# Changing a nanobody against rhamnose mutarotase

The target is a eukaryotic rhamnose mutarotase: MAPKRVCQIIRIKPDRLDEYVHLHANAWPGVLETLEQAHFKNYTIHHYAENNLLIAHFTYVGDDWEGDCQKIAENEETRRWWALTDGMQESLVEGATGSGGEKGWWVDLPEVFHFEGSR

The starting nanobody, numbered sequentially along its chain like the target: QVQLQESGGGLVQPGGSLRLSCAASGDFDSLFFMGWYRQSPGKQRELVATISKKGHIDHVYSVKGRFTISRENAKNAWYLQMNSLKPEDTGVYYCHAIPDTFTESWGQGTQVTVSS

In silico complex, binder last:
Amino acid sequence: MAPKRVCQIIRIKPDRLDEYVHLHANAWPGVLETLEQAHFKNYTIHHYAENNLLIAHFTYVGDDWEGDCQKIAENEETRRWWALTDGMQESLVEGATGSGGEKGWWVDLPEVFHFEGSR
Amino acid sequence: QVQLQESGGGLVQPGGSLRLSCAASGDFDSLFFMGWYRQSPGKQRELVATISKKGHIDHVYSVKGRFTISRENAKNAWYLQMNSLKPEDTGVYYCHAIPDTFTESWGQGTQVTVSS
């Protein structure tokens, strides 16, 4: 299977940014293990302060995207993590209720260019 | 490390009120988040309300406007005031705390039953 490159955006509440950064500097081991077991690689989150955007990027190298995402969503430690981070964010998805909701939470962005490079 | 103890659970009629208390012993000043979770039979624990060290409050949508979390630093405690209780609020309520470094602390749980 070819790797799936994912890029997602959401807004951060600016008065919650420090708590968000602190939480990620002390990311919970079970949350990280859940991402590892879901075949997520090179997971980064960048912050663009002018628009209060968080930009997440990672590569998925598994072969069952929907199944792996479902396993993430069923993990109890991940759900406790989401309960905190959801309160710090504002979704750009109309009618969204949180990371575990049916409408989603982060907005997926289409890829418009990729260059793998030879090195 | 902190140890947590809940009190204030019980049986109440629909529309009634209860106030839960969580007393923390140990390093209260290290706590980054303080909160309440609940567990209905056959379900996972779900967040009810949380208050951060800076005072930011979040509630799950189903309790917003009915439940209020507050804290009292002088007593090393935080509270959940539950008003307009409904049968779907029935469950075991746990206080929960996260210090500056990750080590979750949980109370033992207190039963809340809302029934005619």
């Amino acid at each position: 299977m070819a790797p799936k490159r994912v890029c997602q955006i959401i807004r951060i509440k600016p008065d919650r940014l420090d708590e968000y950064v602190h939480l990620h500097a002390n990311a919970w081991p079970g949350v990280l293990e859940t991402l590892e077991q879901a075949h997520f690689k090179n997971y980064t989150i960048h912050h663009y302060a002018e628009n209060n955007l968080l930009i997440a990027h990672f590569t998925y190298v598994g072969d069952d995207w929907e199944g792996d995402c479902q396993k993430i969503a069923e993990n109890e430690e991940t759900r406790r993590w989401w309960a905190l981070t959801d309160g710090m964010q504002e979704s750009l998805v109309e009618g969204a209720t949180g990371s575990g909701g049916e409408k989603g939470w982060w907005v997926d962005l289409p890829e418009v260019f990729h260059f793998e490079g030879s090195r | 490390q902190v140890q947590l103890q809940e009190s204030g659970g019980g049986l109440v009629q629909p529309g009634g009120s209860l106030r839960l208390s969580c007393a923390a012993s140990g390093d209260f000043d290290s706590l980054f988040f303080m909160g309440w979770y609940r567990q209905s039979p056959g379900k996972q624990r779900e967040l009810v309300a949380t208050i951060s060290k800076k005072g930011h409050i979040d509630h799950v949508y189903s309790v917003k406007g009915r439940f209020t979390i507050s804290r009292e630093n002088a007593k090393n405690a935080w509270y959940l005031q539950m008003n307009s209780l409904k049968p779907e609020d029935t469950g075991v309520y746990y206080c929960h705390a996260i210090p500056d470094t990750f080590t979750e602390s949980w109370g033992q749980g207190t039963q809340v039953t809302v029934s005619s």

All structures and effects below come from a structural model, so they are plausible predictions that no experiment has checked.

1. What happens on changing the nanobody's phenylalanine 33 to asparagine and glutamate 104 to tryptophan? Phe33, in CDR1, rests against the target's Leu84 and Met88, while Glu104, in CDR3, forms a salt bridge with target Arg80 near the like-charged Glu77. The predicted effect is strongly negative, and the starting design remains the parent. The model cannot place the mutant reliably. Losing either the hydrophobic contact or the charge pair could be responsible.

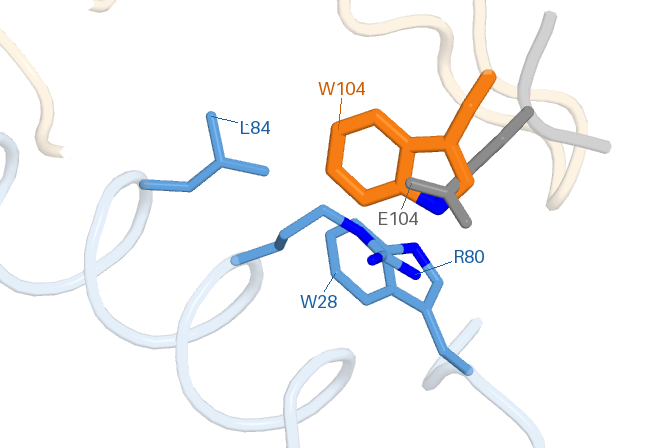
Glutamate 104 to tryptophan near target Trp28, Arg80 and Leu84, with the old side chain gray, the new one orange and target residues blue. In every panel, a dashed line is a polar contact in that particular model; the text follows the consensus of the predictions, so the two can differ.

2. How does the design respond to changing aspartate 58 to proline? This CDR2 residue makes a salt bridge with the target's Arg16. The calculation heavily disfavors the mutant and finds no dependable binding position. Proline cannot pair with arginine and also restricts the backbone, and either may matter.

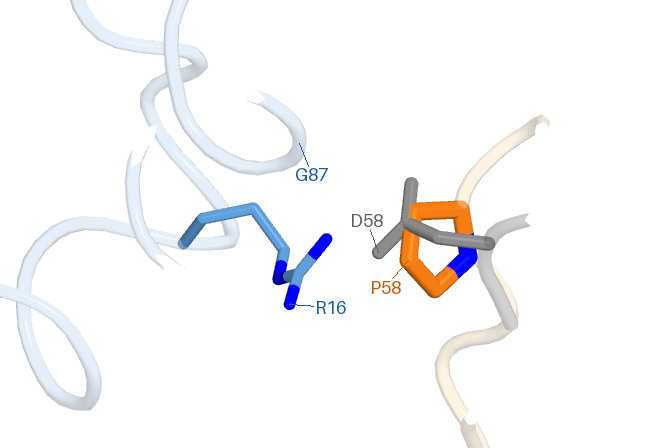
Aspartate 58 to proline, overlaid on the parent's pose, with target Arg16 and Gly87.

3. What about aspartate 58 to leucine, together with isoleucine 98 to valine? Asp58 pairs with target Arg16, and Ile98 in CDR3 lies against target Trp28. Predicted affinity decreases sharply, again without a trustworthy pose. The two changes are not separated here, but the missing carboxylate at 58 is a suspect shared with the previous mutant.

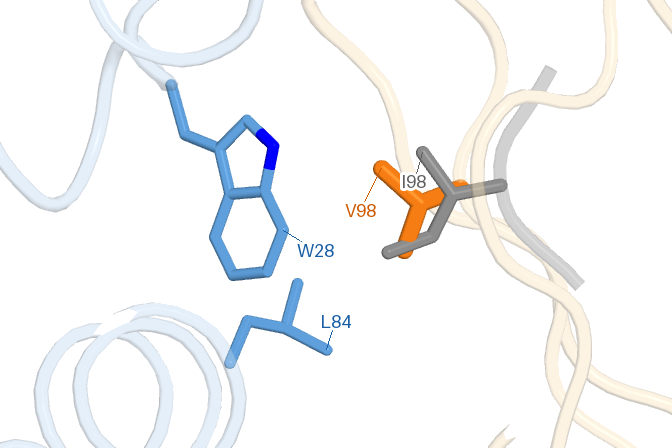
Isoleucine 98 to valine beside target Trp28 and Leu84.

4. What comes of phenylalanine 32 to methionine, threonine 50 to leucine, serine 52 to threonine and aspartate 58 to asparagine? In the parent, Phe32 contacts the target's Glu19 and His22, Thr50 grazes Leu84, Ser52 hydrogen-bonds to Glu19, and Asp58 pairs with Arg16. The result is a large predicted loss, with the complex left uncertain. Asparagine keeps aspartate's shape without its charge, which fits a need for an acid at 58, though any of the other changes could contribute.

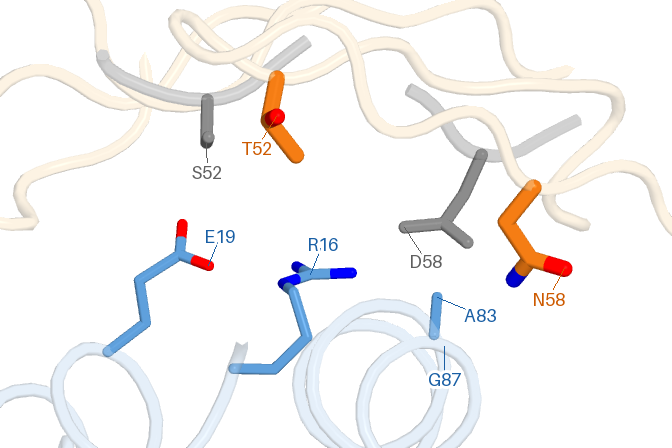
Aspartate 58 to asparagine and serine 52 to threonine, with target Arg16, Glu19, Ala83 and Gly87.

5. How does CDR2 fare with serine 52 to threonine and lysine 54 to serine? Ser52 hydrogen-bonds to the target's Glu19, and Lys54 forms a salt bridge with its Asp18. The pair is predicted to impair binding severely, and no convincing pose emerges. Serine gives up a positive charge facing an acidic stretch of helix, while threonine's extra methyl group may disturb the neighboring hydrogen bond.

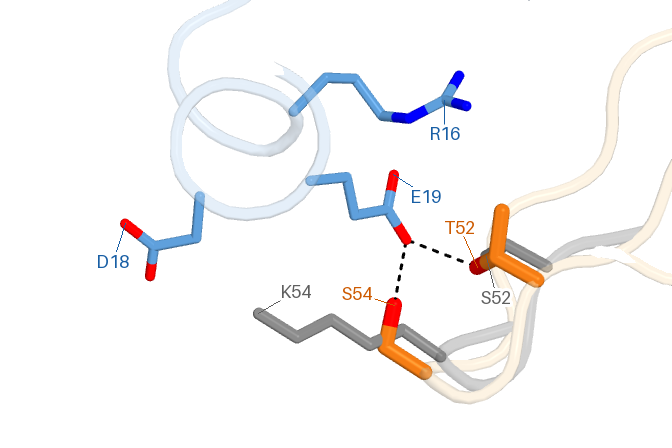
Serine 52 to threonine and lysine 54 to serine, facing target Arg16, Asp18 and Glu19.

6. What does glutamate 104 to tyrosine do by itself? The glutamate sits between attraction to the target's Arg80 and possible repulsion from its Glu77. This mutant is strongly disfavored by the calculation, which cannot settle on a pose. The salt bridge is probably worth more than relief from the like charge, although the ring may also be too bulky.

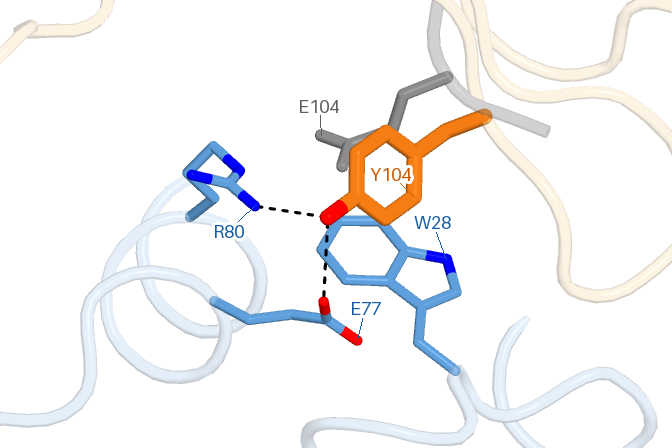
Glutamate 104 to tyrosine among target Trp28, Glu77 and Arg80.

7. What follows from threonine 50 to leucine and phenylalanine 102 to asparagine? Thr50 only brushes the target's Leu84, and Phe102 in CDR3 leans on its Trp28 and Pro29. Predicted affinity increases, and this mutant becomes the parent. Leu50 now sits against Leu84. Asn102 hydrogen-bonds to the target backbone at Leu23 and Asn26, and its own backbone bonds to Trp28. A small amide seems suited to the exposed backbone where a helix gives way to a loop, but the better hydrophobic contact at 50 may share the credit.

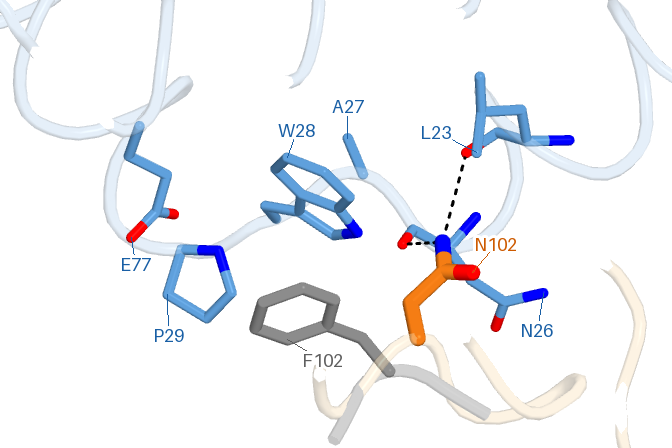
Phenylalanine 102 to asparagine, with target Leu23, Asn26, Ala27, Trp28, Pro29 and Glu77.

8. Does changing threonine 101 to aspartate matter? This CDR3 threonine has no lasting contact with the target. The predicted effect is positive, so the change is carried into the parent. Asp101 makes only a glancing contact with target Asn26, too little to explain the result.

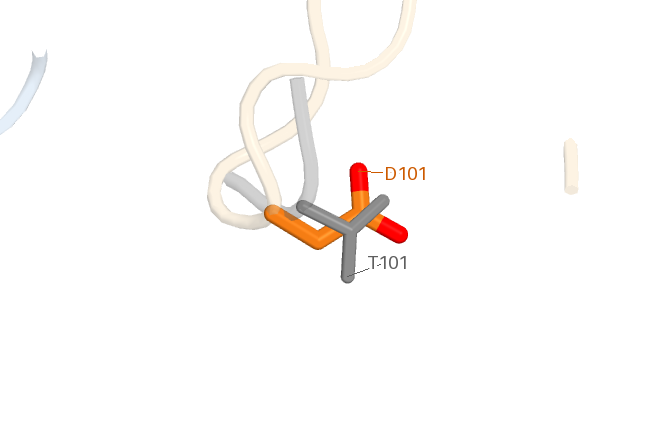
Threonine 101 to aspartate, with no target residue near enough to draw.

9. And lysine 53 to arginine? Lys53 belongs to CDR2 but does not consistently reach the target. Predicted affinity is essentially unchanged, and the parent keeps its lysine. Arginine finds no partner either, as might be expected when one long, positive side chain replaces another outside the contact surface.

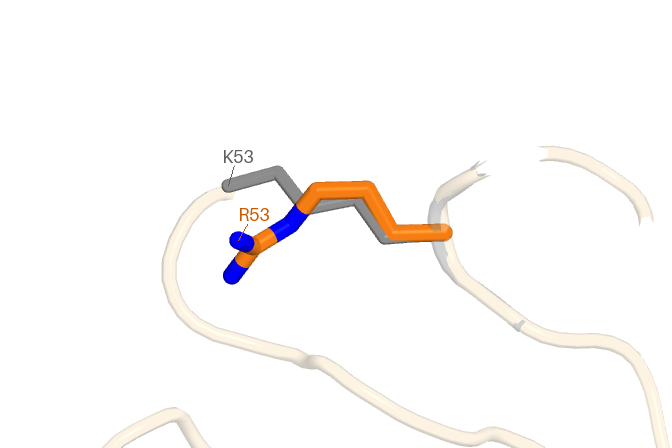
Lysine 53 to arginine, with no target residue within drawing range.

10. What is the effect of phenylalanine 33 to tyrosine, serine 52 to glycine, histidine 56 to arginine and isoleucine 98 to leucine? In the current parent, Phe33 touches the target's Glu19, Leu23, Leu84 and Met88, and Ser52 bonds to Glu19. His56 lies against target Asp15 and Arg16, and Ile98 against Trp28 and Leu84. A large loss is predicted, with no reliable placement. Glycine removes a hydrogen-bonding hydroxyl and arginine brings a positive charge near Arg16, but neither can be singled out.

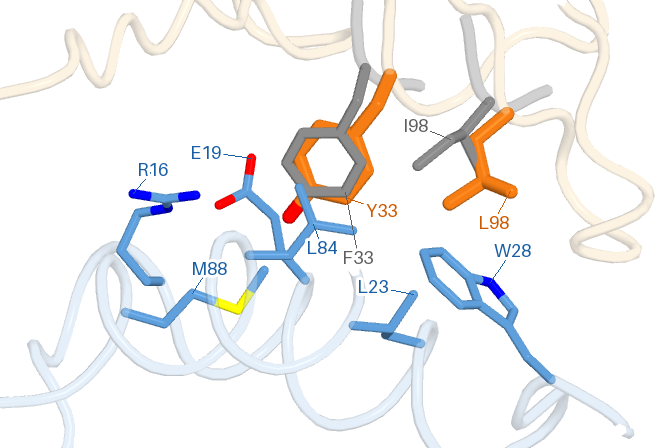
Phenylalanine 33 to tyrosine and isoleucine 98 to leucine, with target Arg16, Glu19, Leu23, Trp28, Leu84 and Met88.

11. How do phenylalanine 32 to leucine, phenylalanine 33 to tyrosine, isoleucine 98 to leucine and glutamate 104 to aspartate work together? The phenylalanines cover the target's Glu19, His22, Leu23, Leu84 and Met88. Ile98 meets Trp28 and Leu84, and Glu104 touches Trp28 while pairing with Arg80. Predicted affinity decreases greatly. Leu32 falls out of contact, Tyr33 hydrogen-bonds to Glu19 but leaves Leu23 and Met88, and Leu98 keeps only Trp28. Asp104 retains the salt bridge, yet Ser52 and Lys54 lose their bonds to target Glu19 and Asp18. Similar side chains evidently can add up to a poorer modelled fit.

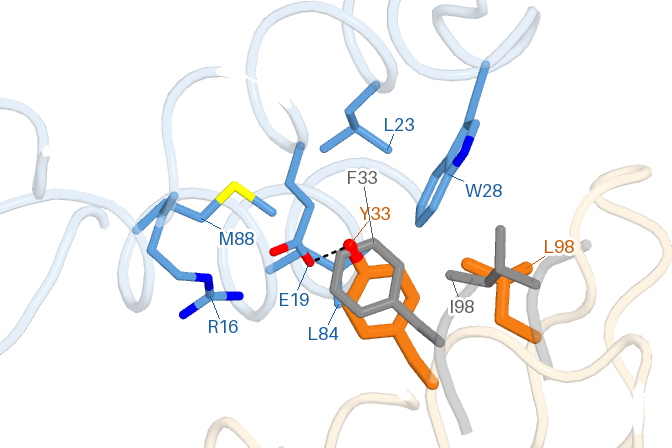
Phenylalanine 33 to tyrosine and isoleucine 98 to leucine, near target Arg16, Glu19, Leu23, Trp28, Leu84 and Met88.

12. What about phenylalanine 32 to tyrosine, leucine 50 to tyrosine, aspartate 100 to proline and asparagine 102 to lysine? Phe32 contacts the target's Glu19 and His22, and Leu50 its Leu84. The backbone of Asp100 bonds to His22, while Asn102 hydrogen-bonds along the target from His22 to Trp28. The calculation disfavors this set by a wide margin. Both tyrosines keep the old contacts, and Tyr50 adds a hydrogen bond to Arg16. However, Pro100, which has no backbone NH, loses the His22 bond, and Lys102 merely rests on Asn26, Ala27 and Pro29. The lost CDR3 hydrogen bonds are the likeliest cause.

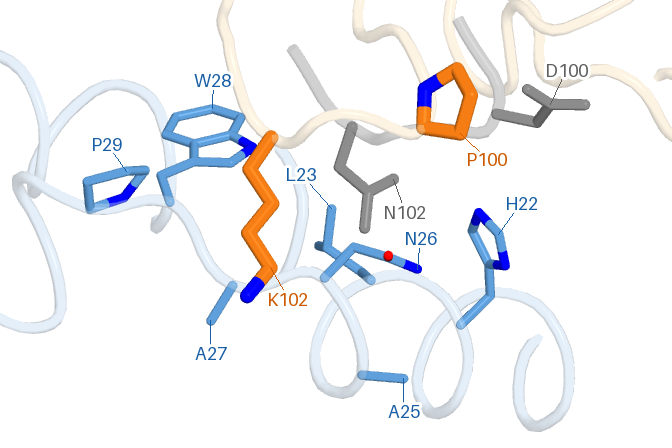
Asparagine 102 to lysine and aspartate 100 to proline, with target His22, Leu23 and Ala25 through Pro29.

13. What does phenylalanine 33 to leucine do alone? The ring spans the target's Glu19, Leu23, Leu84 and Met88. The change is predicted to impair binding. Of those partners, leucine reaches only Leu84, which suggests that being hydrophobic is not enough and that the ring's breadth is needed to bridge the two helices.

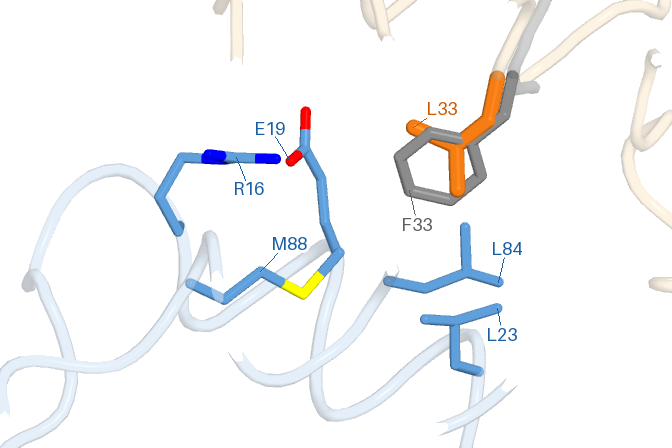
Phenylalanine 33 to leucine, facing target Arg16, Glu19, Leu23, Leu84 and Met88.

14. What results from aspartate 29 to phenylalanine, serine 52 to threonine, proline 99 to aspartate and asparagine 102 to phenylalanine? Asp29 and Pro99 have no regular target partners, whereas Ser52 bonds to target Glu19 and Asn102 to the stretch from His22 to Trp28. The predicted effect is very negative. Positions 29 and 99 stay out of contact. Phe102 touches His22, Leu23 and Asn26 without hydrogen bonds, Thr52 only skims Arg16 and Glu19, and Lys54 loses its salt bridge to Asp18. Weakened polar contacts in both CDR2 and CDR3 probably account for the loss.

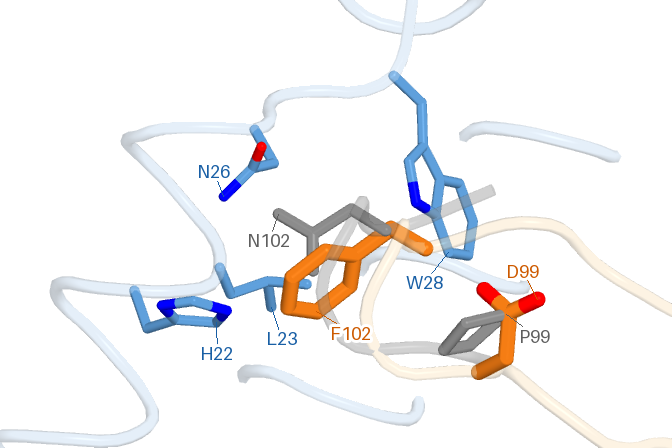
Asparagine 102 to phenylalanine and proline 99 to aspartate, with target His22, Leu23, Asn26 and Trp28.

15. How does the model treat phenylalanine 32 to glutamine, phenylalanine 33 to glutamate, lysine 54 to asparagine and aspartate 100 to asparagine? The two rings lie on the target's helices, Lys54 pairs with its Asp18, and the backbone of Asp100 bonds to its His22. Predicted affinity decreases steeply, and the pose is unresolved. Plausible reasons include the loss of both rings, a new acid near Glu19 and a hydrophobic patch, and the missing lysine charge.

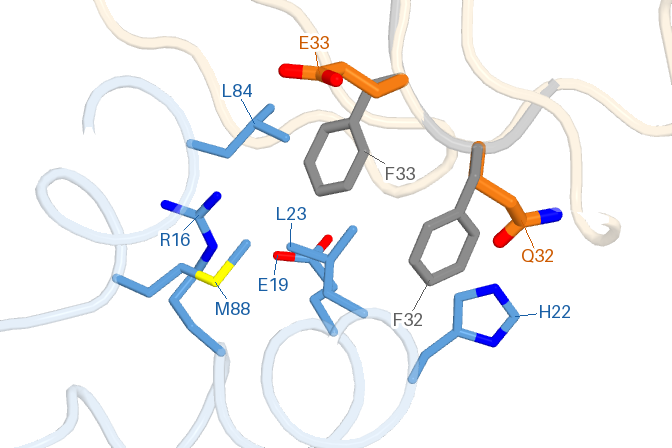
Phenylalanine 33 to glutamate and phenylalanine 32 to glutamine, overlaid on the parent's pose, with target Arg16, Glu19, His22, Leu23, Leu84 and Met88.

16. What happens with aspartate 58 to leucine and asparagine 102 to threonine? Asp58 holds the salt bridge to target Arg16, and Asn102 bonds to the target backbone around Asn26. This is a major predicted loss, with no credible docking position. Every mutant lacking Asp58 has behaved this way, so the result says little about threonine at 102.

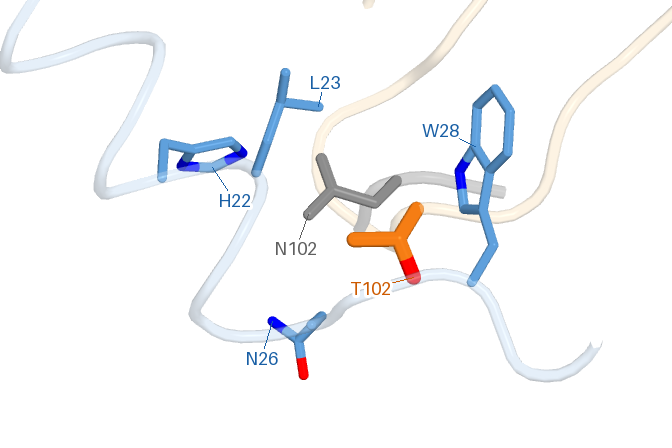
Asparagine 102 to threonine, overlaid on the parent's pose, with target His22, Leu23, Asn26 and Trp28.

17. What difference does aspartate 100 to leucine make? Asp100 hydrogen-bonds to the target's His22 through its backbone. The predicted effect is about neutral, and the parent stays as it is. Leu100 preserves that bond and adds contact with His22, while Phe32 picks up target Leu23 and Phe33 slips away from Glu19 and Leu23. The backbone appears to matter more here than the side chain.

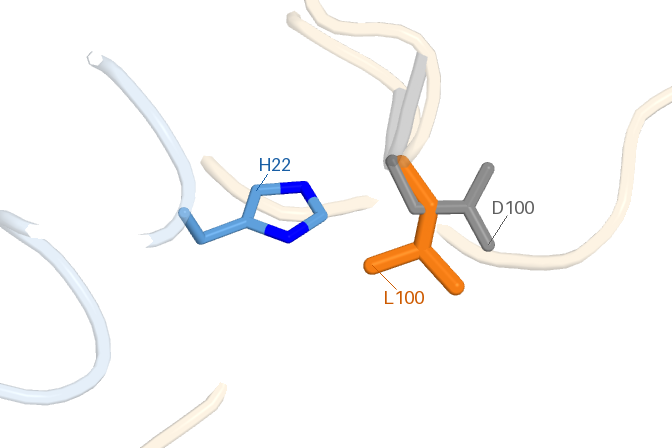
Aspartate 100 to leucine beside target His22.

18. What comes of combining lysine 53 to arginine, isoleucine 98 to valine, proline 99 to aspartate and aspartate 100 to leucine? Lys53 and Pro99 stand clear of the target, Ile98 touches its Trp28 and Leu84, and Asp100 bonds to its His22. The combination is favored by the calculation and becomes the parent. Arg53 and Asp99 make no steady contacts, Val98 keeps Trp28, and Leu100 keeps the backbone bond. Asp101 gains a backbone hydrogen bond to target Asn26 and Phe32 reaches Leu23, though Asn102 and Phe33 give up some contact. Since the changes at 53 and 100 were each neutral alone, a resettled CDR3 around 98 and 99 is a possible explanation, but neither change is isolated.

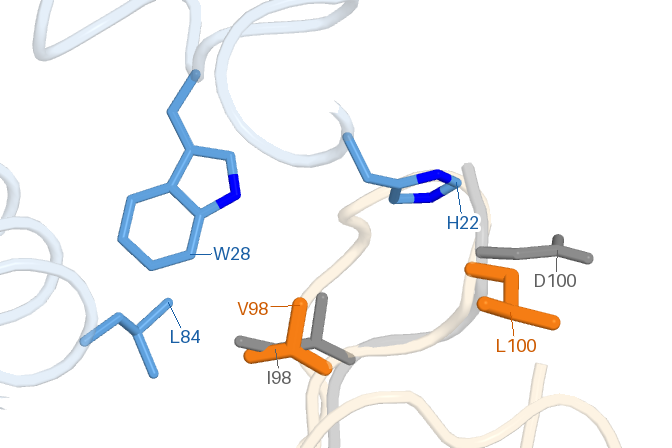
Isoleucine 98 to valine and aspartate 100 to leucine, with target His22, Trp28 and Leu84.

19. What does lysine 54 to tyrosine do? Lys54 pairs with the target's Asp18, hydrogen-bonds to the backbone of Asp15 and lies against Glu19. The change is predicted to impair binding substantially and is not kept. Tyrosine retains only the Glu19 contact, and a new hydrogen bond from His56 to Glu19 apparently cannot compensate. This acidic patch seems to call for a positive charge.

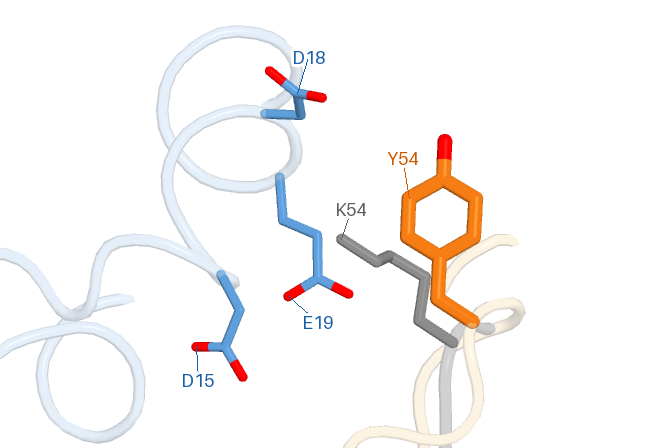
Lysine 54 to tyrosine, facing target Asp15, Asp18 and Glu19.

The best design is mutant 18, predicted to bind far better than the start and with a confidently modelled interface. It carries Leu50, Arg53, Val98, Asp99, Leu100, Asp101 and Asn102.

Its sequence: QVQLQESGGGLVQPGGSLRLSCAASGDFDSLFFMGWYRQSPGKQRELVALISRKGHIDHVYSVKGRFTISRENAKNAWYLQMNSLKPEDTGVYYCHAVDLDNTESWGQGTQVTVSS

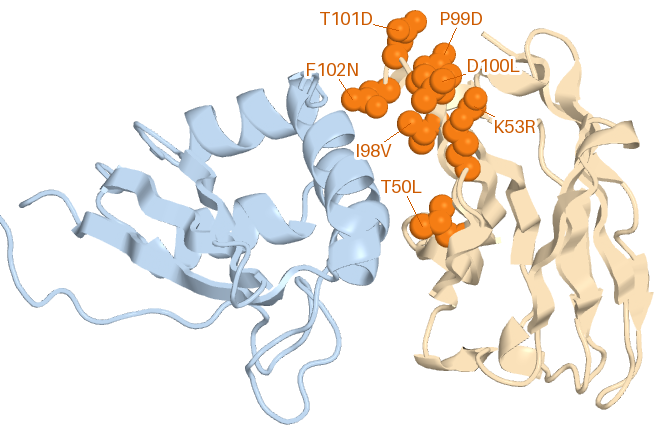
The whole final complex, with the target pale blue, the nanobody pale orange and side chains that differ from the start as orange spheres.

What does this target want from a binder? The predictions favor a hydrophobic center, with Phe33 on the target's Leu84 and Met88, Phe32 on its Glu19, His22 and Leu23, Leu50 on Leu84, and valine or isoleucine at 98 on Trp28. Around that center they favor complementary charges: Asp58 for target Arg16, Lys54 for Asp18 and Glu104 for Arg80, with Ser52 hydrogen-bonding to Glu19. In CDR3 they favor Asn102 against the target's exposed backbone, aspartate at 101, and a residue at 100 that preserves the backbone bond to His22. The unvaried framework residues Tyr37, Gln44, Leu47 and Trp106 complete the modelled contact with target Glu76, Arg80 and Ala83.

The calculations argue most directly against shrinking Phe33, putting tyrosine at 54 or 104, and putting proline at 58. Other replacements of Asp58, Ser52 or Asn102, and proline at 100, also look best avoided, though they were tried only alongside other changes.